Mutating an antibody Fv against a stress responsive A/B barrel domain

The starting design is an antibody Fv that sits against helices and neighbouring loops of a stress responsive A/B barrel domain from Actinomycetes.

Target: MPVAHVVTFTFVPGTPPETIAALSDGLRAVSAACTGIESYHHGGDLGLRPGTADYAIAAVFSDRDALARYLTHPEHLRVNADFGPIIAAKSSAQFAAGHQEQKVGRP

Starting design: VH: QVQLQQSGAELVRPGTSVKISCKASGYDFDKHYLGWVKQRPGHGLEWIGDILPGSGFANYNEKFKGKATLTADTSSSTAYMQLSSLTSEDSAVYFCATHLHGKMYWGQGTTLTVSS VL: DIQMTQSSSSFSVSLGDRTTITCKASEDIEGSLAWFQQKPGNAPRLLISGAKYLETGVPSRFSGSGSGKDYTLSITSLQTEDVATYYCQQVNFARRTFGGGTKLEIK

In silico complex, binder last:
Amino acid sequence: MPVAHVVTFTFVPGTPPETIAALSDGLRAVSAACTGIESYHHGGDLGLRPGTADYAIAAVFSDRDALARYLTHPEHLRVNADFGPIIAAKSSAQFAAGHQEQKVGRP
Amino acid sequence: QVQLQQSGAELVRPGTSVKISCKASGYDFDKHYLGWVKQRPGHGLEWIGDILPGSGFANYNEKFKGKATLTADTSSSTAYMQLSSLTSEDSAVYFCATHLHGKMYWGQGTTLTVSS
Amino acid sequence: DIQMTQSSSSFSVSLGDRTTITCKASEDIEGSLAWFQQKPGNAPRLLISGAKYLETGVPSRFSGSGSGKDYTLSITSLQTEDVATYYCQQVNFARRTFGGGTKLEIK
Repeated sequence: MPVAHVVTFTFVPGTPPETIAALSDGLRAVSAACTGIESYHHGGDLGLRPGTADYAIAAVFSDRDALARYLTHPEHLRVNADFGPIIAAKSSAQFAAGHQEQKVGRP
Repeated sequence: QVQLQQSGAELVRPGTSVKISCKASGYDFDKHYLGWVKQRPGHGLEWIGDILPGSGFANYNEKFKGKATLTADTSSSTAYMQLSSLTSEDSAVYFCATHLHGKMYWGQGTTLTVSS
Repeated sequence: DIQMTQSSSSFSVSLGDRTTITCKASEDIEGSLAWFQQKPGNAPRLLISGAKYLETGVPSRFSGSGSGKDYTLSITSLQTEDVATYYCQQVNFARRTFGGGTKLEIK
């Protein structure tokens, strides 16, 4: 059963954009090092609504074991340790991603 | 080989200020956060704050805001912590430390004694 | 701030015994936990990163486990050189909070 994993970050106020860019590079490297990732999207919040988080990861894993390997992967733990100084808060959810709503014919 | 070399022990009077240095080598000093830790005799480890030397951006434990000021000189690869309005509660060993590629490296510690 | 709790501040153990030291986080730290050994007059020494990854040069009698909020450092066959204070540290969030330390003494 595919598993969706969604994380939001709130950064320490004043966090330099260069650190956020380095975090993105680190997450890209983690996604490339892990197996069982069906999709992996991440990036800074677009500011489309007030009260949103600063950054998000939205990923789909082939199963619970793939997610577990990702969460404990040495590269992932390295990114967490290296960028911990800018992470004020996190929020996350995991849910079953095997059911998709039918949107046939939409571009 | 990552090394963090701290300045020597300090004996100072209450109400004064002190500046402790931490000279870094063996990695890209500008691009990695460097933190400071307080250890009082018989007590545990307390995180004071972090600085990104390339930008000067610093983030502090609320307890140490107004007490500690973190700066860095990128040309000499040296981080500094200034402690102000010293009291006996500031007597401790202070460490600098950096996270680099998921691992933490420590300076040797600087003993501060505040004596009236 | 994230609170890190080591429930025992000290205890005495016999040489050769197995010893466990626990560390509890106030929030999920996603395995982003380090264990340090400190002897008087020295800087802390990194033993374990990422909750379970043993650092080069650390004896194999040390091991780490845990996930979420609950973590354990184990020492099998305790030796005299293992007499020290042991600290956990979360590195998932800013402030990189330490546990209060657990001092091992020889019985």

Numbering is sequential along each chain. Heavy-chain CDR-H1 and CDR-H2 cover the target's Val12–Pro16 loop and Thr19, while CDR-H3 reaches Ala81 and Asp82. The light-chain loops span the target from Thr72 to Lys90.

All structures are computed, and every binding outcome comes from scoring those models rather than from measurement. Each variant is compared with the baseline, the best design so far.

What does phenylalanine do in place of heavy-chain Tyr33, which hydrogen-bonds to target Thr19 and lies against Thr19, Pro85 and Ile86?

Prediction: A large gain, making this the baseline. The ring keeps its neighbours but loses the hydrogen bond. Burying a hydroxyl in this mostly nonpolar patch probably costs more than the bond repays.

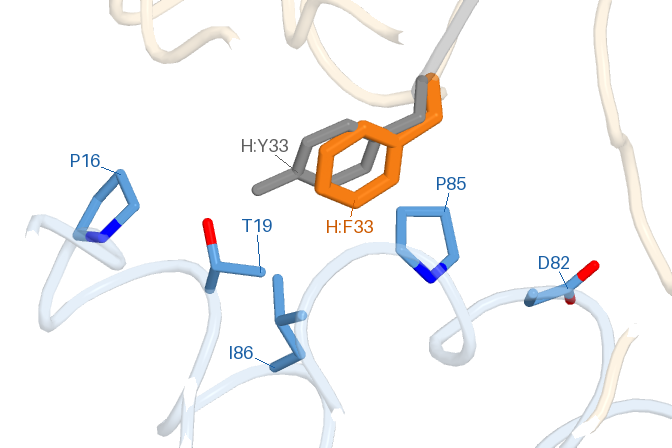
Phenylalanine (new, orange) replaces heavy-chain Tyr33 (old, gray) near target Thr19, Pro85 and Ile86 (blue). Only one of the repeated predictions is pictured each time, with dashes for its possible hydrogen bonds; the text follows the consensus of the predictions, so the two can differ.

What about glutamine in place of heavy-chain His99, now grazing target Ala81 and Asp82, with proline for light-chain Arg95, which has no steady contact?

Prediction: The variant ranks better, and both mutations carry forward. Gln99 settles against target Ala81, while Pro95 makes no lasting contact. Heavy-chain Asn59 gains a hydrogen bond to the target's Pro85 backbone, and light-chain Arg96 loses one to Ala81. Neither mutation can be credited alone.

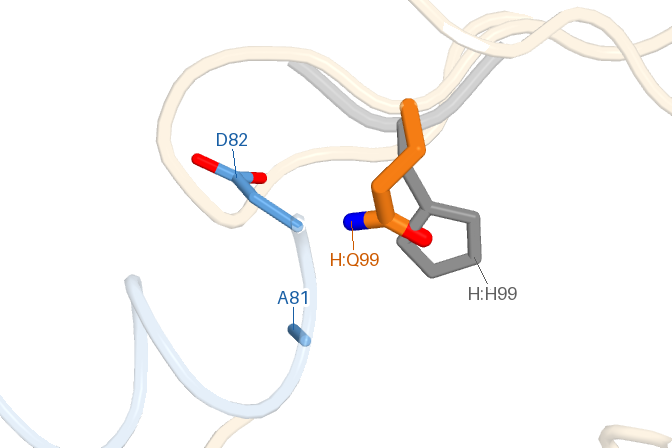
Glutamine replaces heavy-chain His99 near target Ala81 and Asp82.

Heavy-chain Asp50 and light-chain Arg96 touch target Pro85. Light-chain Ser32 hydrogen-bonds to target Asn80, and light-chain Ala94 pairs its backbone with target Gly84 and Ile87. What if they become tryptophan, tyrosine, threonine and valine, respectively?

Prediction: Predicted affinity falls sharply. Trp50 still meets target Pro85 and Tyr96 bonds to the Asn80 backbone, but the hydrogen bonds at positions 32 and 94 vanish, as do CDR-H3's to target Asp82. Added bulk around Pro85 may pry the surfaces apart.

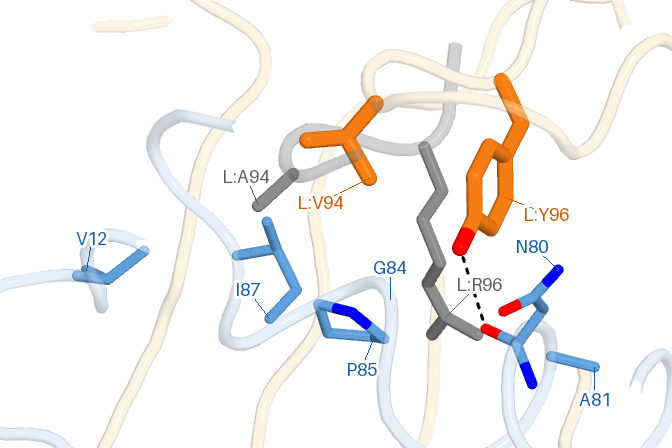
Valine and tyrosine replace light-chain Ala94 and Arg96 near target Asn80, Gly84, Pro85 and Ile87.

What follows from serine in place of heavy-chain His101, whose backbone hydrogen-bonds to target Asp82?

Prediction: The ranking holds level, and the baseline stays. Serine makes backbone bonds to target Asp82 and Arg78, suggesting that the histidine ring adds little.

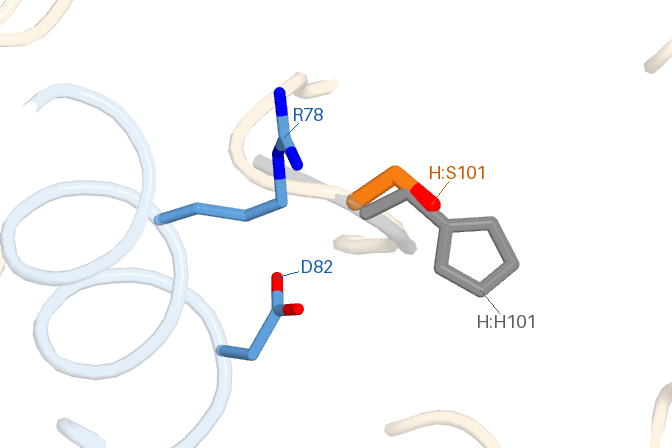
Serine replaces heavy-chain His101 near target Arg78 and Asp82.

How does phenylalanine fare in place of heavy-chain Leu100, which brushes target Asp82?

Prediction: About the same. The ring also only skims Asp82, a charged neighbour with little to offer a hydrophobic side chain.

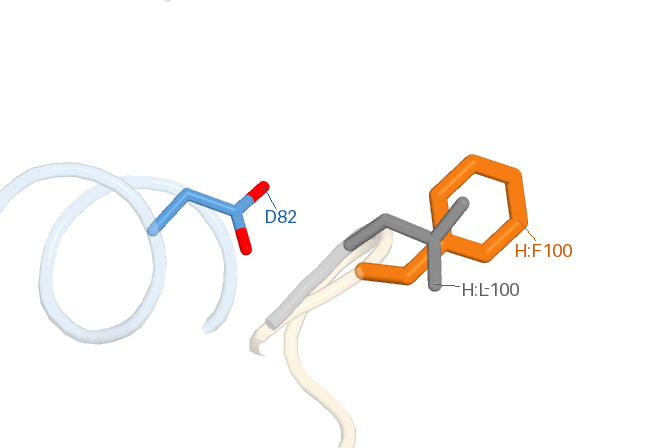
Phenylalanine replaces heavy-chain Leu100 near target Asp82.

What of threonine and leucine in place of heavy-chain Asp28 and Met104, neither in steady contact with the target?

Prediction: No real change, probably because the new side chains also stay out of the interface.

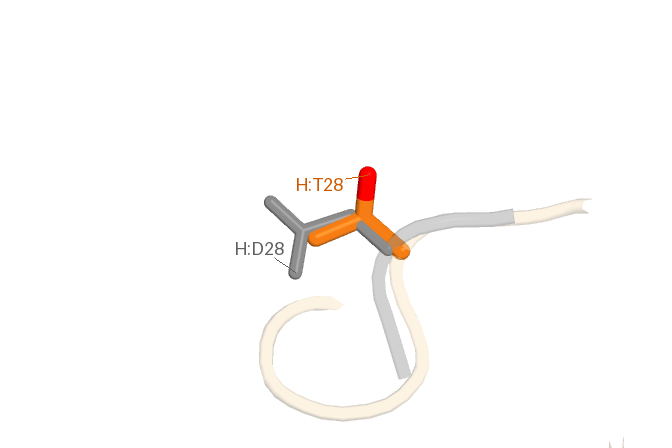
Threonine replaces heavy-chain Asp28, with no target residue close enough to draw.

Heavy-chain Phe57 covers target Val12, Gly14, Thr15 and Pro16. What happens with valine there, plus threonine in place of light-chain Ser32, the partner of target Asn80?

Prediction: The pair is inferior by the score. Thr32 keeps the hydrogen bond and adds contact with target Ala81, but Val57 reaches only Gly14. Lost coverage of the loop is the likelier cause, though it is not isolated.

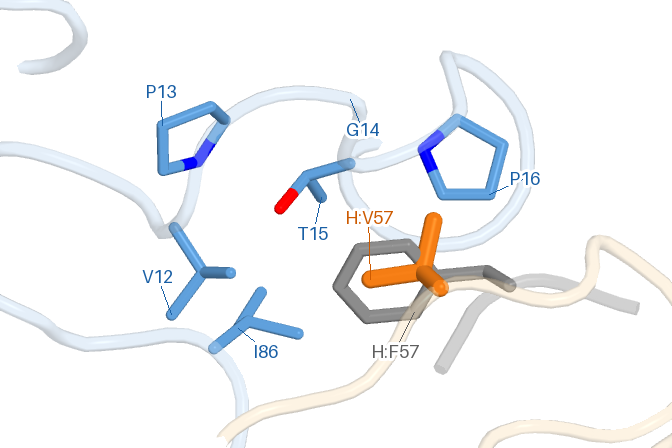
Valine replaces heavy-chain Phe57 beside the target's Val12–Pro16 loop.

Heavy-chain Gln99 rests against target Ala81, and heavy-chain Gly102 bonds through its backbone to target Asp82. How do phenylalanine at 99 and tyrosine at 102 compare?

Prediction: They are predicted to impair binding. Tyr102 hydrogen-bonds to target Glu75 and leans on Arg78, but Phe99 leaves Ala81 and the loop's backbone bonds to Asp82 disappear. The rings may displace CDR-H3.

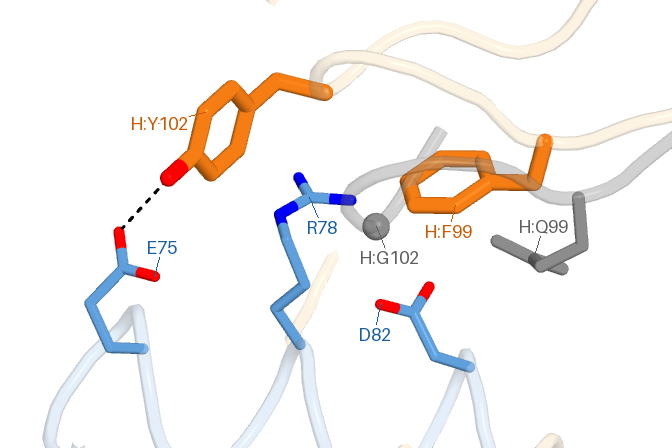
Phenylalanine and tyrosine replace heavy-chain Gln99 and Gly102 near target Glu75, Arg78 and Asp82, with the old binder laid onto the new pose.

Heavy-chain Phe33 and Asp50 and light-chain Ala94 all meet target Pro85, while light-chain Tyr53 touches target Pro74 and Leu77 and bonds to the Thr72 backbone. What if they become isoleucine, serine, isoleucine and aspartate, respectively?

Prediction: A large loss, with no reliable placement of the binder. Contacts therefore cannot explain it, though removing the ring at 33 and crowding position 94 are plausible causes.

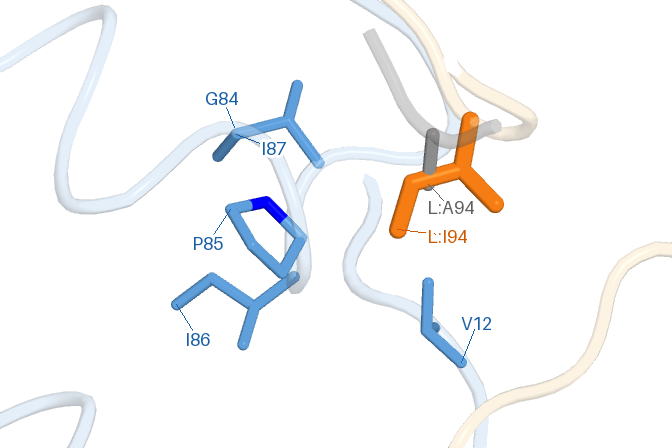
Isoleucine replaces light-chain Ala94 near target Gly84, Pro85 and Ile87, with the variant laid onto the baseline's pose.

What does serine do in place of heavy-chain Gly54, which has no stable target contact?

Prediction: The variant ranks alongside the baseline. Serine finds no partner either, so this CDR-H2 position seems to have room for a small side chain.

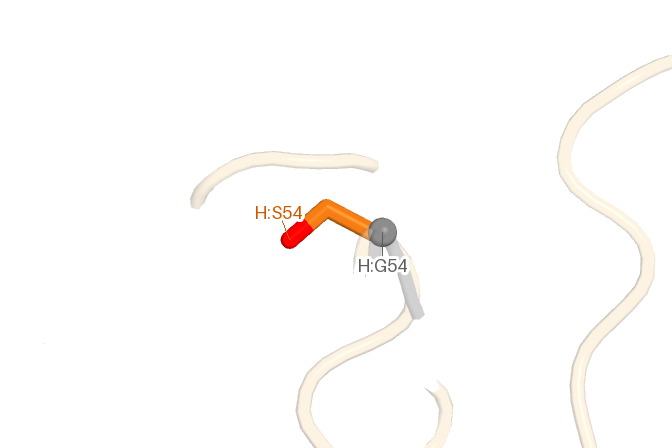
Serine replaces heavy-chain Gly54, with no target residue close enough to draw.

Light-chain Gly31 grazes target Leu77, light-chain Ser32 bonds to target Asn80, and light-chain Val91 touches target Ala81. What if they become methionine, valine and glutamine, along with serine in place of heavy-chain His101, the backbone partner of target Asp82?

Prediction: Predicted affinity rises, and all four mutations enter the baseline. Met31 reaches target Thr72, Val32 trades the hydrogen bond for close contact with Asn80 and Ala81, and Gln91 stays against Ala81. Ser101 loses steady contact, while heavy-chain Leu52, Ser55 and Phe57 pick up target Thr19, Pro16 and Ile86. Since Ser101 alone was neutral, broader light-chain packing probably helps, though no single mutation can be credited.

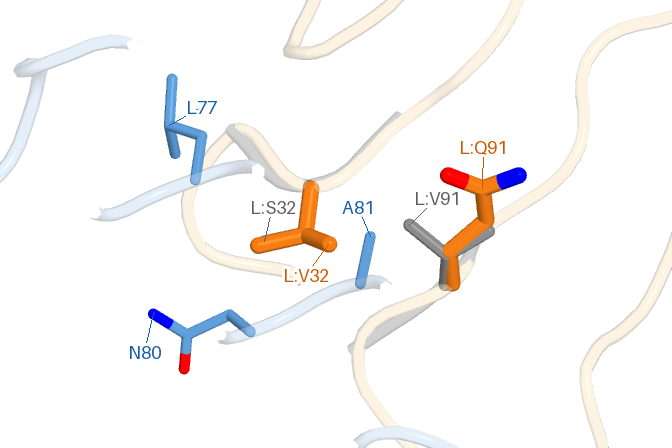
Valine and glutamine replace light-chain Ser32 and Val91 near target Leu77, Asn80 and Ala81.

Heavy-chain Phe57 covers the target's Val12 loop and Ile86, and heavy-chain Gln99 now skims target Ala81 and Asp82. Light-chain Tyr53 lies along target Thr72, Pro74 and Leu77, and light-chain Arg96 brushes target Pro85. How do threonine, aspartate, isoleucine and tryptophan fare in their respective places?

Prediction: The variant ranks far worse, and its docking is too uncertain to read contacts from. Losing the ring at 57, placing an acid near target Asp82 and adding bulk at 96 could each contribute.

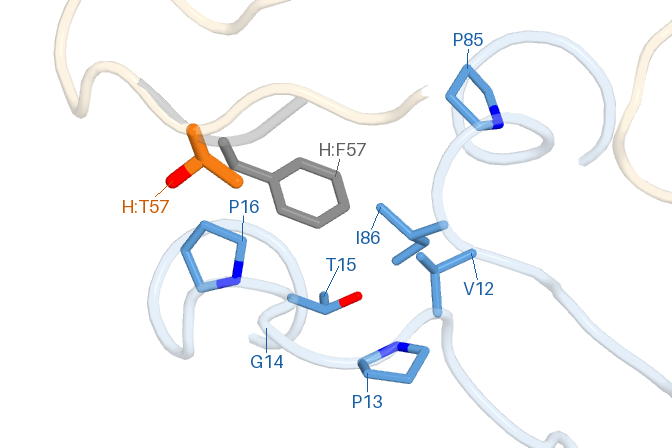
Threonine replaces heavy-chain Phe57 near target Val12–Pro16 and Ile86, with the variant laid onto the baseline's pose.

What about phenylalanine in place of light-chain Gln91, against target Ala81, and threonine in place of light-chain Asn92, which hydrogen-bonds to target Lys90?

Prediction: A loss. Phe91 keeps the Ala81 contact, but Thr92 only grazes Lys90 and its surroundings. Either the missing bond or the ring's bulk may be responsible.

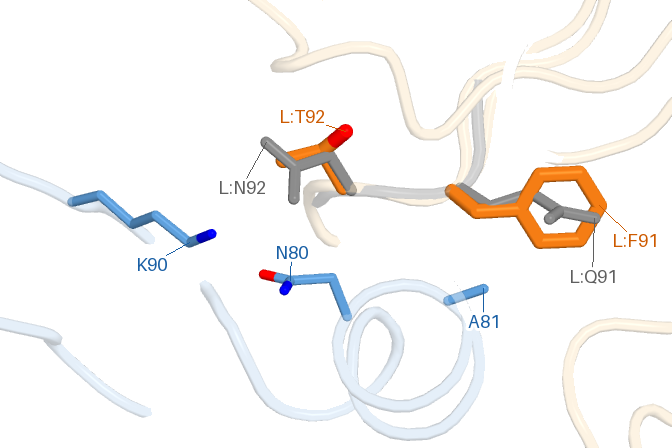
Phenylalanine and threonine replace light-chain Gln91 and Asn92 near target Asn80, Ala81 and Lys90.

What comes of valine in place of heavy-chain Leu52, against target Thr19, with lysine for light-chain Tyr53, against target Thr72, Pro74 and Leu77?

Prediction: Essentially a tie. Val52 hardly reaches Thr19 and Lys53 holds no steady contact, suggesting that both original side chains contribute less than their contacts imply.

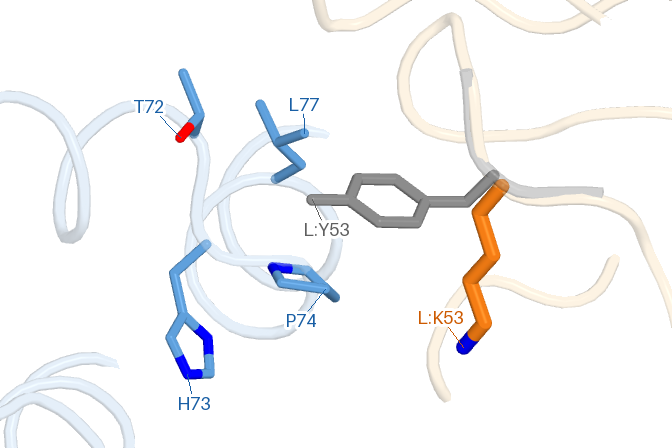
Lysine replaces light-chain Tyr53 near target Thr72, Pro74 and Leu77.

What if tyrosine replaces both heavy-chain Leu52, beside target Thr19, and light-chain Asn92, bonded to target Lys90?

Prediction: The variant is inferior by the score. Yet Tyr52 adds target Glu18, and Tyr92 keeps the Lys90 bond while touching Asn80. Heavy-chain Phe57 loses target Ile86, but it also did so in the preceding tie, so contacts leave this unexplained.

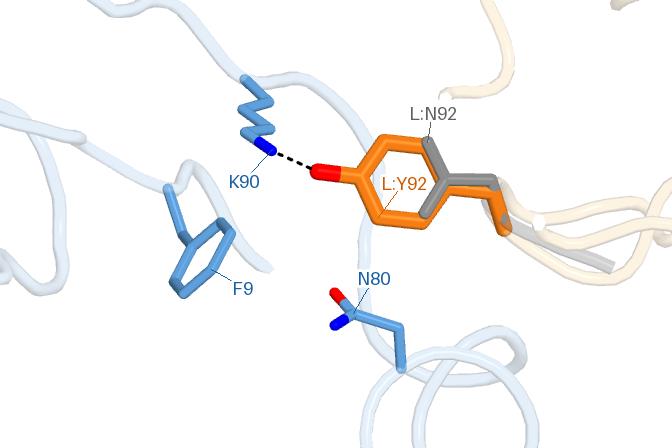
Tyrosine replaces light-chain Asn92 near target Phe9, Asn80 and Lys90.

How does serine fare in place of heavy-chain Gly102, now just brushing target Arg78, with alanine for light-chain Tyr53 on the target's Thr72–Leu77 patch?

Prediction: Predicted affinity is about unchanged. Ser102 still brushes Arg78, while Ala53 gives up the tyrosine's contacts, which again appear dispensable.

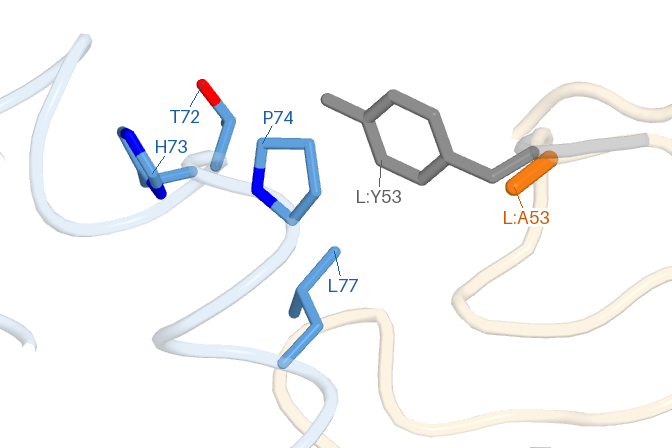
Alanine replaces light-chain Tyr53 near target Thr72, Pro74 and Leu77.

What about alanine in place of heavy-chain Asp30, which has no lasting contact, and serine for light-chain Tyr53, beside target Thr72, Pro74 and Leu77?

Prediction: The ranking scarcely moves. Neither new residue engages the target, consistent with a forgiving edge of the interface.

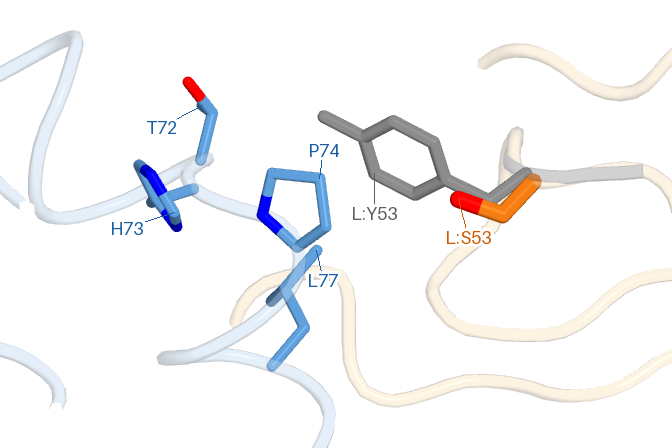
Serine replaces light-chain Tyr53 near target Thr72, Pro74 and Leu77.

The best design carries heavy-chain Phe33, Gln99 and Ser101 with light-chain Met31, Val32, Gln91 and Pro95. It ranks far better than the start, with a confidently modelled interface.

Final design: VH: QVQLQQSGAELVRPGTSVKISCKASGYDFDKHFLGWVKQRPGHGLEWIGDILPGSGFANYNEKFKGKATLTADTSSSTAYMQLSSLTSEDSAVYFCATQLSGKMYWGQGTTLTVSS VL: DIQMTQSSSSFSVSLGDRTTITCKASEDIEMVLAWFQQKPGNAPRLLISGAKYLETGVPSRFSGSGSGKDYTLSITSLQTEDVATYYCQQQNFAPRTFGGGTKLEIK

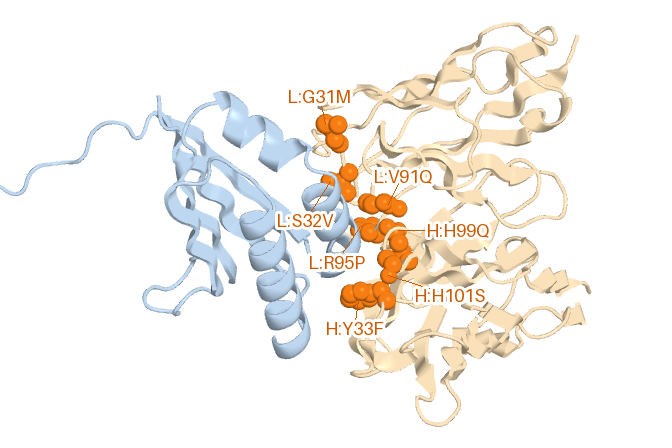
The final complex shows the target in pale blue, the binder in pale orange and the changed side chains as orange spheres.

For this target, the predictions most clearly favor a nonpolar ring at heavy-chain 33, against target Thr19, Pro85 and Ile86. Combined mutations suggest keeping another ring at heavy-chain 57 over the target's Val12–Pro16 loop, a small light-chain 94 for backbone pairing with target Gly84 and Ile87, and light-chain Asn92 beside target Lys90. Light-chain Glu30 and Phe93 also meet Lys90, through a salt bridge and packing, but are untested.

Along the target's Thr72–Ala81 stretch, the models favor light-chain Met31, Val32 and Gln91 as a group, while light-chain 53 tolerates lysine, alanine or serine. They disfavor combinations that shrink the heavy-chain rings, add bulk around target Pro85, or put aromatics at heavy-chain 99 and 102 or at 52 and light-chain 92. Extra contacts alone do not ensure higher predicted affinity.